Residue replacements in a nanobody against a DUF1905 domain-containing protein

Target, a DUF1905 domain-containing protein: MSEIVRFAAPLLHWELGDFAGLGYVSITGEAEEAIRGHELMRRLELGKRRGFGSVKVNVSLGDSRWSTSVFPQKEGGWFLPVKKAIQRAEGLEEGDLLEIELELL

Starting nanobody, numbered sequentially along the chain: QLQLVESGGGLVQAGGSMRLSCAASGSIIDSRMGWHRQAPGKQRELVAAIVYGETYYDDSVKGRFTISRDNTKNTVYLQMNSLKVEDTAVYYCARESVERLYEYYWGQGTQVTVSS

In silico complex, binder last:
């Protein structure tokens, strides 16, 4: 079965530009390490030519379920996008602590 | 089908600058956009990428190359400064969908040649 990662992180927003109102969470600590280990295993299984190293995930947050990718951040850790539609459906605001479950694919 | 068209390549003297463009036929806002290069006899390698507000650069180009995007024009740029002979390669634009998992698109490539 797929690996499951659970964590809590605050909702952040990009402030300006084309991404205004787009949300994300930063993933650090034990969750970051789990995602990094999974990414390494996937690279070894699927070959080294997968490019950037994103990890595909199924996300659970409140009543919302969707598929997306987590991406490495240049300062370390990963980020998970949280679209406006999800923010509206779950009644989220910047700074809210989100409890997230990821199924690593 | 999404198409990616690179432009801006050519011949440049070492120490010079060049800007590559990659025009997409559709929206790139929910995409990771990247530049890869392939030098003769080497494997294609990721040079720079941008996804939302986050950028990545290979160590060999940090401080010299800048990736940027214009979402209204569905275009990604690679500004290359302080070019070295070692930067000679075919540069490919690539797109990875954030939500349509395992959807990858490649451009045809544009040649960059840096002469000493």
């Amino acid at each position: 079965m797929s690996e499951i990662v659970r964590f809590a992180a605050p909702l952040l927003h990009w402030e300006l530009g084309d991404f205004a109102g787009l949300g994300y969470v930063s993933i650090t600590g034990e969750a970051e390490e789990a995602i990094r280990g999974h990414e390494l295993m996937r690279r070894l299984e699927l070959g080294k030519r997968r490019g950037f190293g994103s990890v595909k995930v199924n996300v659970s947050l409140g009543d919302s379920r969707w598929s997306t990718s987590v991406f490495p951040q240049k300062e370390g850790g990963w980020f998970l996008p949280v679209k406006k539609a999800i923010q509206r459906a779950e009644g989220l605001e910047e700074g809210d602590l989100l409890e997230i479950e990821l199924e690593l694919l | 089908q999404l198409q990616l068209v690179e432009s801006g390549g050519g011949l440049v003297q070492a120490g010079g600058s060049m800007r590559l463009s990659c025009a997409a036929s559709g929206s790139i806002i929910d995409s990771r956009m990247g530049w890869h290069r392939q030098a003769p006899g080497k494997q294609r390698e990721l040079v720079a990428a941008i996804v939302y507000g986050e950028t990545y650069y290979d160590d060999s180009v940090k401080g010299r190359f800048t990736i940027s995007r214009d979402n209204t024009k569905n275009t990604v740029y690679l500004q290359m400064n302080s070019l070295k002979v070692e930067d000679t390669a075919v540069y490919y634009c690539a797109r990875e969908s954030v939500e349509r998992l395992y959807e990858y698109y490649w451009g045809q490539g544009t040649q960059v040649t840096v002469s000493s």

All structures and binding effects described here were computed, and none was measured.

1. The first round made V51L+E96K+E99Y+Y104M in the starting nanobody, the initial working design. In CDR2, V51 lay against target F71 and F79. In CDR3, E96 hydrogen-bonded to target S54, E96 and E99 formed salt bridges with target K56 and K83 respectively, and Y104 grazed K56. The set was predicted to be highly detrimental to binding. The variant could not be placed reliably on the target, perhaps because both lysines lost their acidic partners.

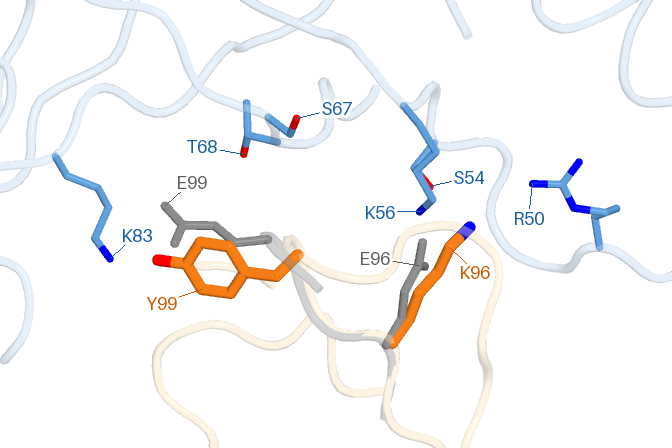
E99Y and E96K laid onto the earlier pose near target S54, K56 and K83, with old side chains gray, new ones orange and target residues blue. Only one of the repeated predictions is pictured each time, with dashes for its possible hydrogen bonds; the text counts only contacts that most of the models share.

2. I29E+E54K changed a CDR1 isoleucine resting on target F19 and a CDR2 glutamate lying against target W14 and F79. Predicted affinity was much lower than for the working design, and no dependable binding geometry emerged. Glutamate may have suited the F19 ring poorly, or the new lysine may have been repelled by nearby target K74.

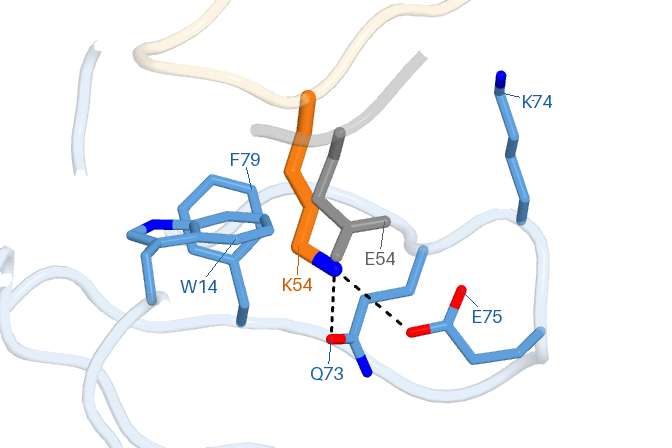
E54K beside target W14, K74 and F79.

3. Next came D30Y+V51I+Y52I+Y104E. Binder Y52 sat among target W14, F19, L22, F79 and P81, and V51 met target F71 and F79. Binder D30 and Y104 only brushed target K83 and K56, respectively. Taking on these replacements brought a large predicted loss of binding. The new contacts were uncertain, although isoleucine plausibly could not cover the hydrophobic patch as the broad tyrosine ring had.

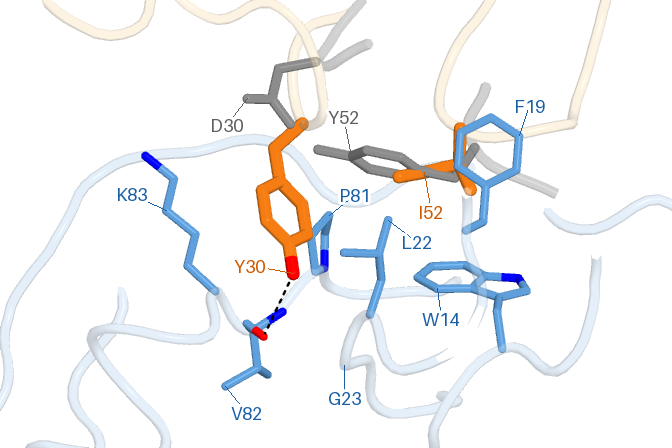
Y52I and D30Y with target W14, F19, L22, P81 and K83.

4. E54F+L101P replaced the glutamate beside target W14 and F79 and a CDR3 leucine touching target K56 and T68. With this pair, computed affinity fell steeply, and the binder found no clear position. Proline restricts the backbone and may have distorted CDR3, but its effect could not be separated from that of the bulky phenylalanine.

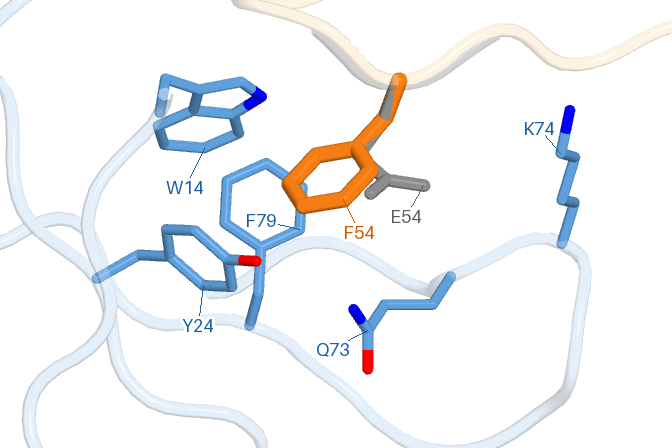
E54F laid onto the earlier pose near target W14, Y24 and F79.

5. Y52V+E96Q+V98L+Y102Q altered the tyrosine in the hydrophobic patch and the glutamate paired with target S54 and K56. It also changed V98, which touched target F71 and shared a backbone hydrogen bond with target S69, and Y102, which leaned on target K56. Modelled affinity stood far below that of the working design. No trustworthy complex resulted, though losing both a large ring and a salt bridge was a likely burden.

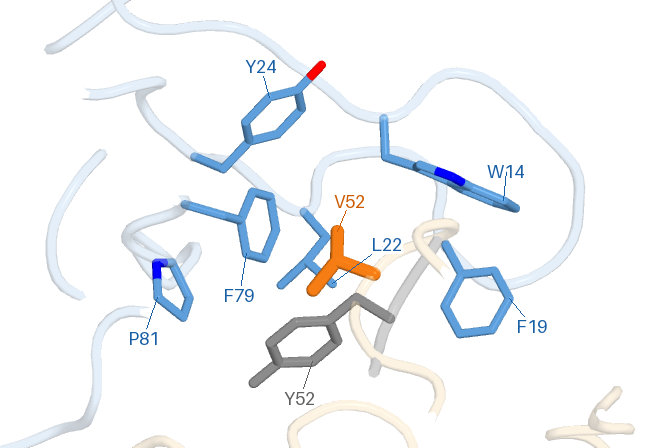
Y52V among target W14, F19, L22, F79 and P81.

6. In S31Y+R32I+G53P+Y104E, the main contact involved was that of CDR1 R32 with target F52 and F71. Binder S31 had no steady partner, G53 skimmed target W14 and F19, and Y104 skimmed target K56. The prediction marked the set as affinity-reducing. Binder I32 kept both aromatic neighbours, P53 reached target W14, E104 reached target F52, and Y31 stayed free. Elsewhere, CDR3 gained hydrogen bonds while its Y102 left target K56. These contacts did not readily explain the decline.

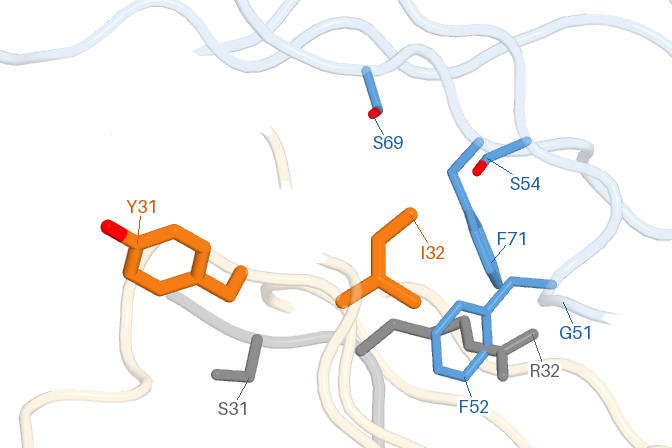
R32I and S31Y near target F52, S54 and F71.

7. A49V+Y52F+G53N+Y102F changed the alanine against target F52, the tyrosine in the hydrophobic patch, its neighbouring glycine, and the tyrosine on target K56. For binding, the combination was computed to be strongly detrimental, and its contacts could not be established. The replacements looked mild, but added bulk at positions 49 and 53 may have crowded CDR2, or the tyrosine hydroxyls may have mattered.

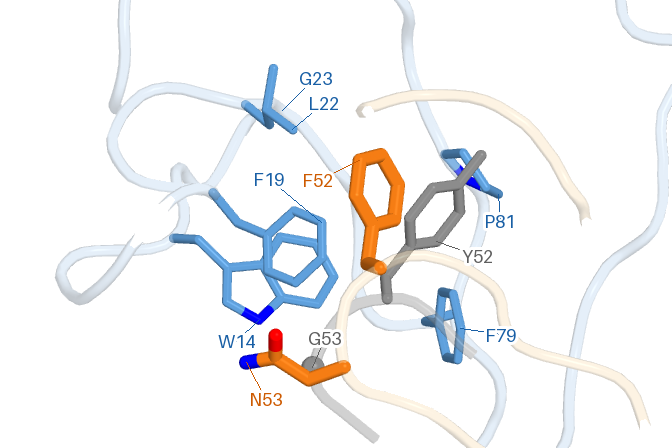
Y52F and G53N beside target W14, F19, L22 and F79.

8. I29M+A49E+V51F+Y102F replaced residues touching, in order, target F19, F52, the F71 and F79 pair, and K56. The variant's expected affinity was far lower than the working design's. It had no convincing placement. A charge against target F52 and a ring in the space of a valine were both possible causes.

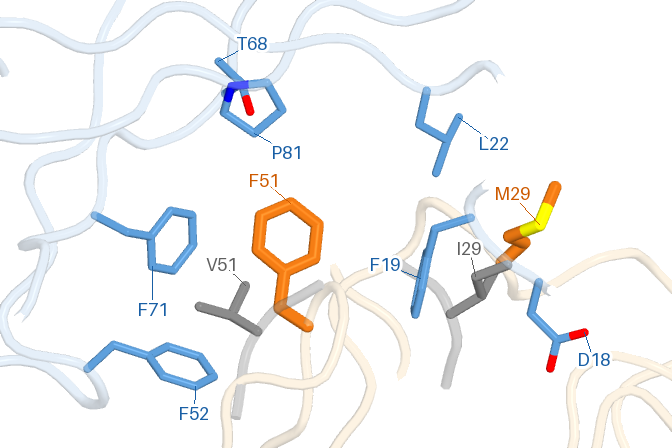
V51F and I29M with target F19, F52 and F71.

9. R32Y+E96L+L101Y+Y102Q changed the arginine on target F52 and F71, together with the CDR3 residues gathered around target K56. Adopting them led to a severe loss of predicted binding and left the interface undefined. Leucine could reproduce neither the salt bridge from binder E96 to K56 nor its hydrogen bond to target S54, which probably contributed.

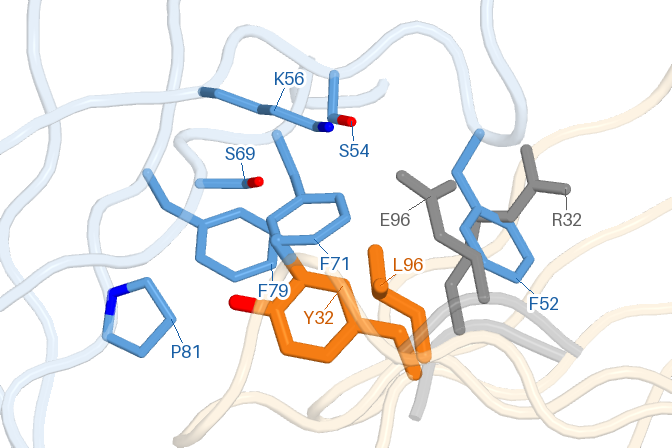
R32Y and E96L near target F52, S54, K56 and F71.

10. Y56R alone replaced a CDR2 tyrosine that rested on target F52. With this replacement, predicted affinity slipped. The arginine's contacts could not be assigned with confidence. In this sequence, it apparently did not make up for the lost contact between aromatic rings.

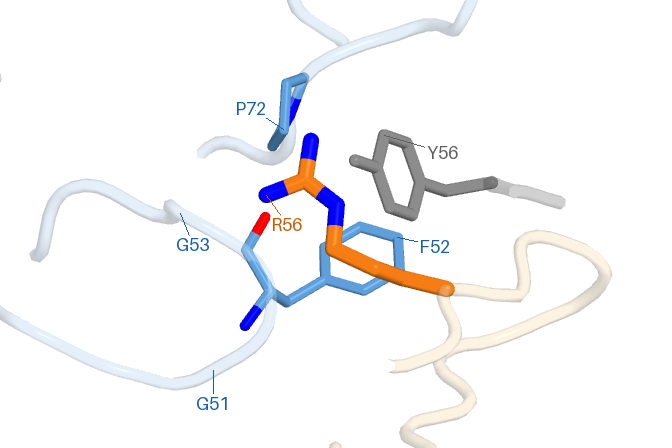
Y56R beside target G51, F52 and P72.

11. V51S+T55D changed the valine on target F71 and F79 and a threonine just within reach of target K74. Computed affinity ended far below that of the working design, without a settled binding geometry. Small, polar serine was probably a poor substitute against two phenylalanines, although the aspartate may have shared responsibility.

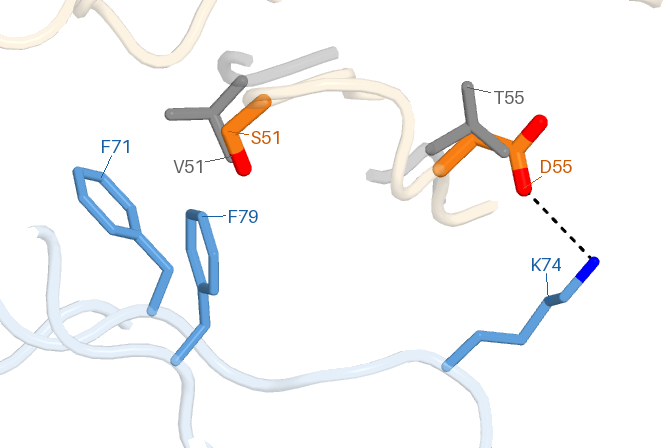
V51S and T55D with target F71, K74 and F79.

12. I29T+G53N+E99L+L101T spanned all three loops. Binder I29 touched target F19, G53 grazed target W14 and F19, E99 paired with target K83, and L101 met target K56 and T68. The set was predicted to be sharply affinity-reducing. No reliable complex was obtained, so the loss of a salt bridge and of hydrophobic surface remained a tentative explanation.

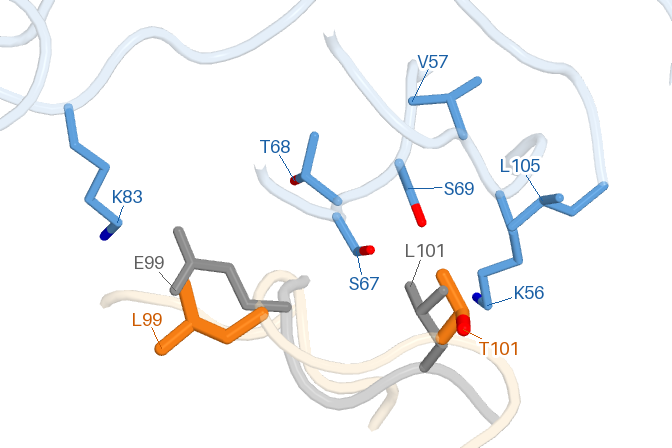
L101T and E99L near target K56, T68 and K83.

13. Y56R+E99D combined the replacement of the tyrosine on target F52 with a shortening of the glutamate that lay along target K83 and paired with its charge. The pair was predicted to benefit binding and was carried into the working design. Binder R56 settled on target P72, D99 kept the salt bridge, and E54 gained a hydrogen bond to the backbone of target K74. Since Y56R alone had been unfavourable, E99D made the difference in that background, perhaps because the shorter acid seated the binder differently.

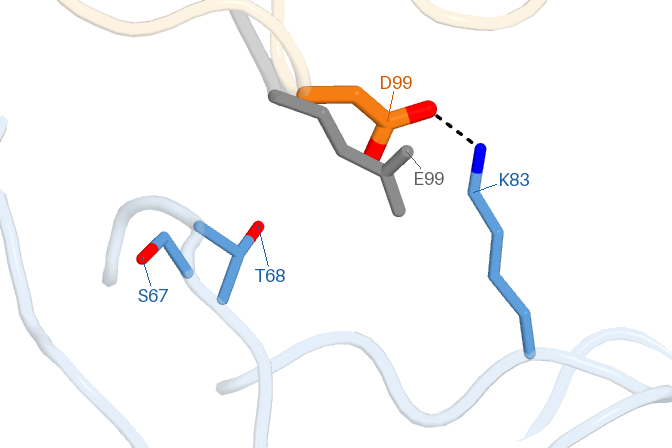
E99D beside target S67, T68 and K83.

14. R32E reversed the charge of a residue that touched target F52 and F71 and now hydrogen-bonded to the F52 backbone. Predicted affinity was similar to that of the working design, which was retained. Binder E32 kept both interactions with F52 but left F71, and the nanobody shifted. It gained packing on target L22, G51 and F52, while its Y52, E54 and R56 lost their links to target L22, K74 and P72, respectively. Gains and losses seemingly cancelled.

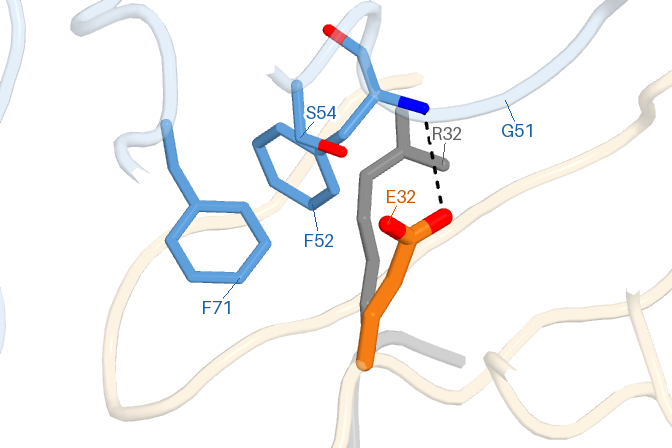
R32E with target G51, F52, S54 and F71.

15. E54L+S97D replaced the glutamate that touched target F79 and bonded to the target K74 backbone, and a CDR3 serine in faint contact with target K56. The result was a large loss of modelled binding, with no well-defined placement. Leucine's side chain could not keep the hydrogen bond, which may have mattered in this working design's orientation.

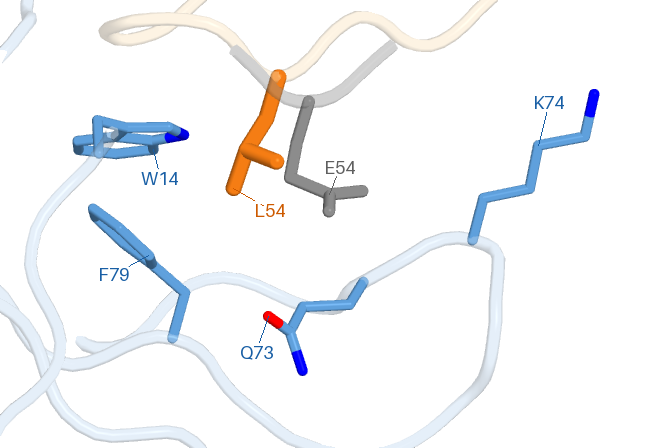
E54L near target W14, K74 and F79.

16. R32E+E54L+S97D+D99E merged the previous two rounds and restored glutamate at position 99. The outgoing R32 contacted target F52 and F71, E54 contacted target K74 and F79, S97 grazed target K56, and D99 paired with target K83. Predicted affinity climbed, and the variant became the working design. The binder shifted, bringing L54 against target W14, F52 and F79. Binder E32 and R56 both hydrogen-bonded to the F52 backbone, D97 still only grazed K56, and E99 had no steady partner. The shift plausibly gave leucine an aromatic pocket worth more than the lost hydrogen bond, but no single replacement could be credited.

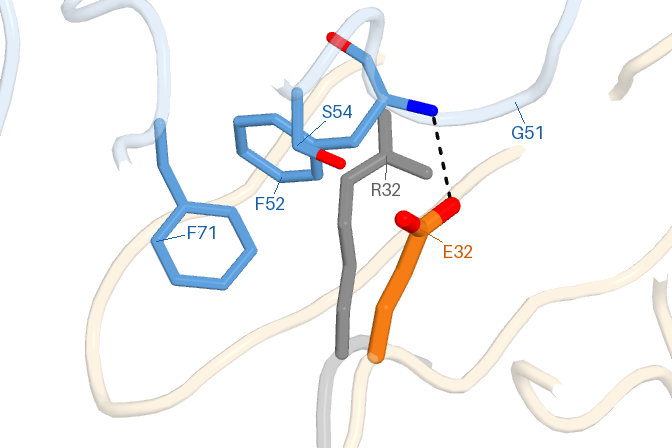
R32E beside target G51, F52, S54 and F71.

17. I29W+Y52M changed the isoleucine on target F19 and the tyrosine now surrounded by target F19, L22, F71, F79 and P81. Expected affinity stood below that of the working design. Binder W29 reached target L22, P81 and K83 instead of F19, and M52 covered much of the old patch, but E32 lost its hydrogen bond to target F52. That loss, or a looser fit by flexible methionine, may have outweighed the new contacts.

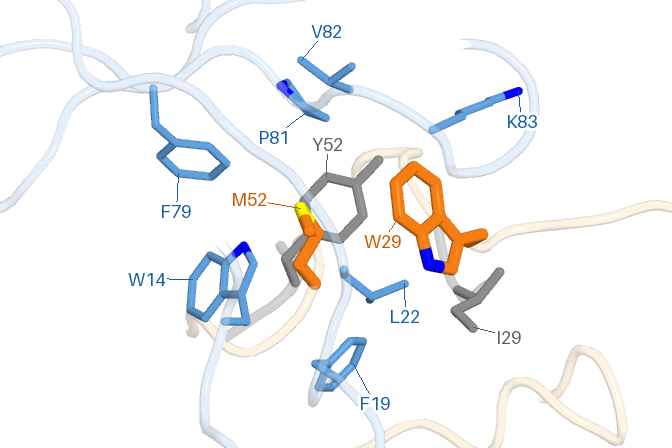
Y52M and I29W among target W14, F19, L22, P81 and K83.

18. Y104R replaced a CDR3 tyrosine that by now lightly touched target R50 and G51. The prediction marked it as strongly affinity-enhancing, and it joined the working design. Binder R104 hydrogen-bonded to the backbone of target R50, despite the nearby like charge. Elsewhere, binder E96 packed against target K56, V98 made a backbone hydrogen bond with target S69, and E99 regained target K83, although L101 left K56. The long arginine probably anchored the end of CDR3 and helped the whole loop settle.

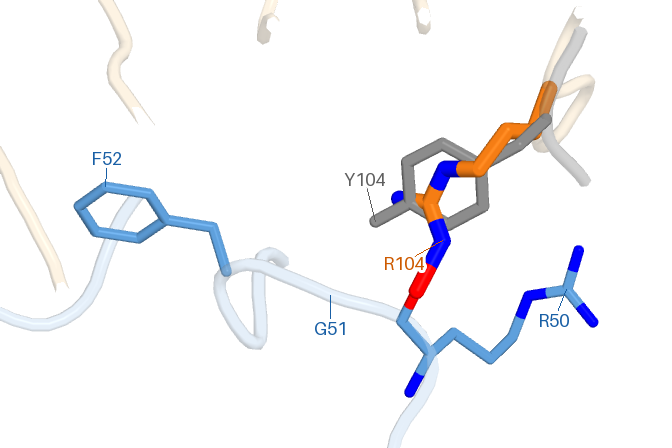
Y104R with target R50, G51 and F52.

19. I29L+E103A changed an isoleucine that now only brushed target F19 and a CDR3 glutamate with no steady target contact. The pair was predicted to be detrimental to binding and was not kept. Binder L29 packed against F19, and E99 and L101 gained packing, but Y102 lost its hydrogen bond to the target K56 backbone and its contact with target L105. Binder E103 may have supported the loop indirectly, though its replacement was not tested alone.

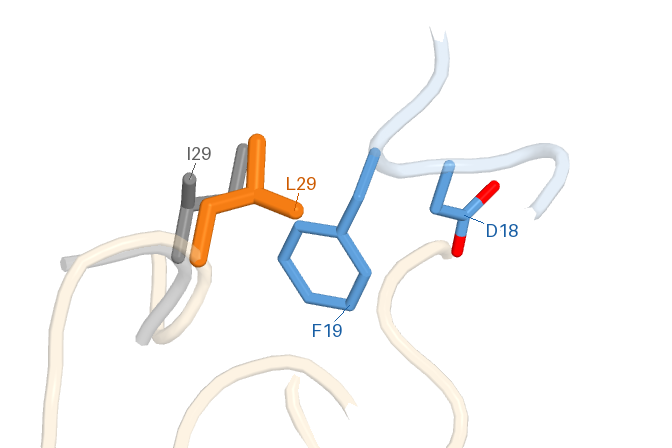
I29L beside target D18 and F19.

The best design came from round 18 and carried R32E+E54L+Y56R+S97D+Y104R. Its interface was confidently modelled, and its predicted binding was far better than that of the starting nanobody.

Final sequence: QLQLVESGGGLVQAGGSMRLSCAASGSIIDSEMGWHRQAPGKQRELVAAIVYGLTRYDDSVKGRFTISRDNTKNTVYLQMNSLKVEDTAVYYCAREDVERLYERYWGQGTQVTVSS

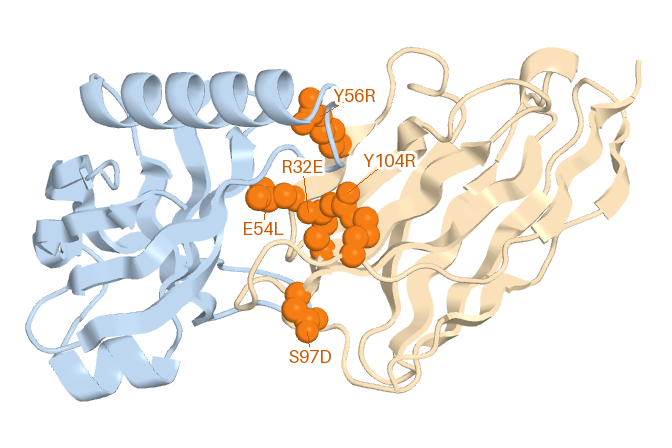
The final complex, with the target pale blue, the binder pale orange and side chains that differ from the start as orange spheres.

Against this target, the predictions favor a hydrophobic CDR2 face. That means a small A49 on target F52, a compact V51 on target F52 and F71, and Y52 among target F19, L22, F79 and P81. Binder L54 suits target W14, F52 and F79 in the combination where E32 and R56 hydrogen-bond to the F52 backbone, so these residues are best treated as a group.

In CDR3, the predictions favor acids at positions 96 and 99 for target K56 and K83, V98 beside the strand bearing target S69, and Y102 against target R42, K56 and L105. Arginine at 104, reaching the backbone of target R50, gave the clearest gain from a single replacement.

They disfavor variants that replace binder I29, V51, Y52 or E96, enlarge A49 or G53, or remove the acid at 99, although all of these changes came in combinations. They also argue against discarding a replacement after one setback, since Y56R, E54L and S97D each appeared in a variant with weaker predicted binding before entering the final design.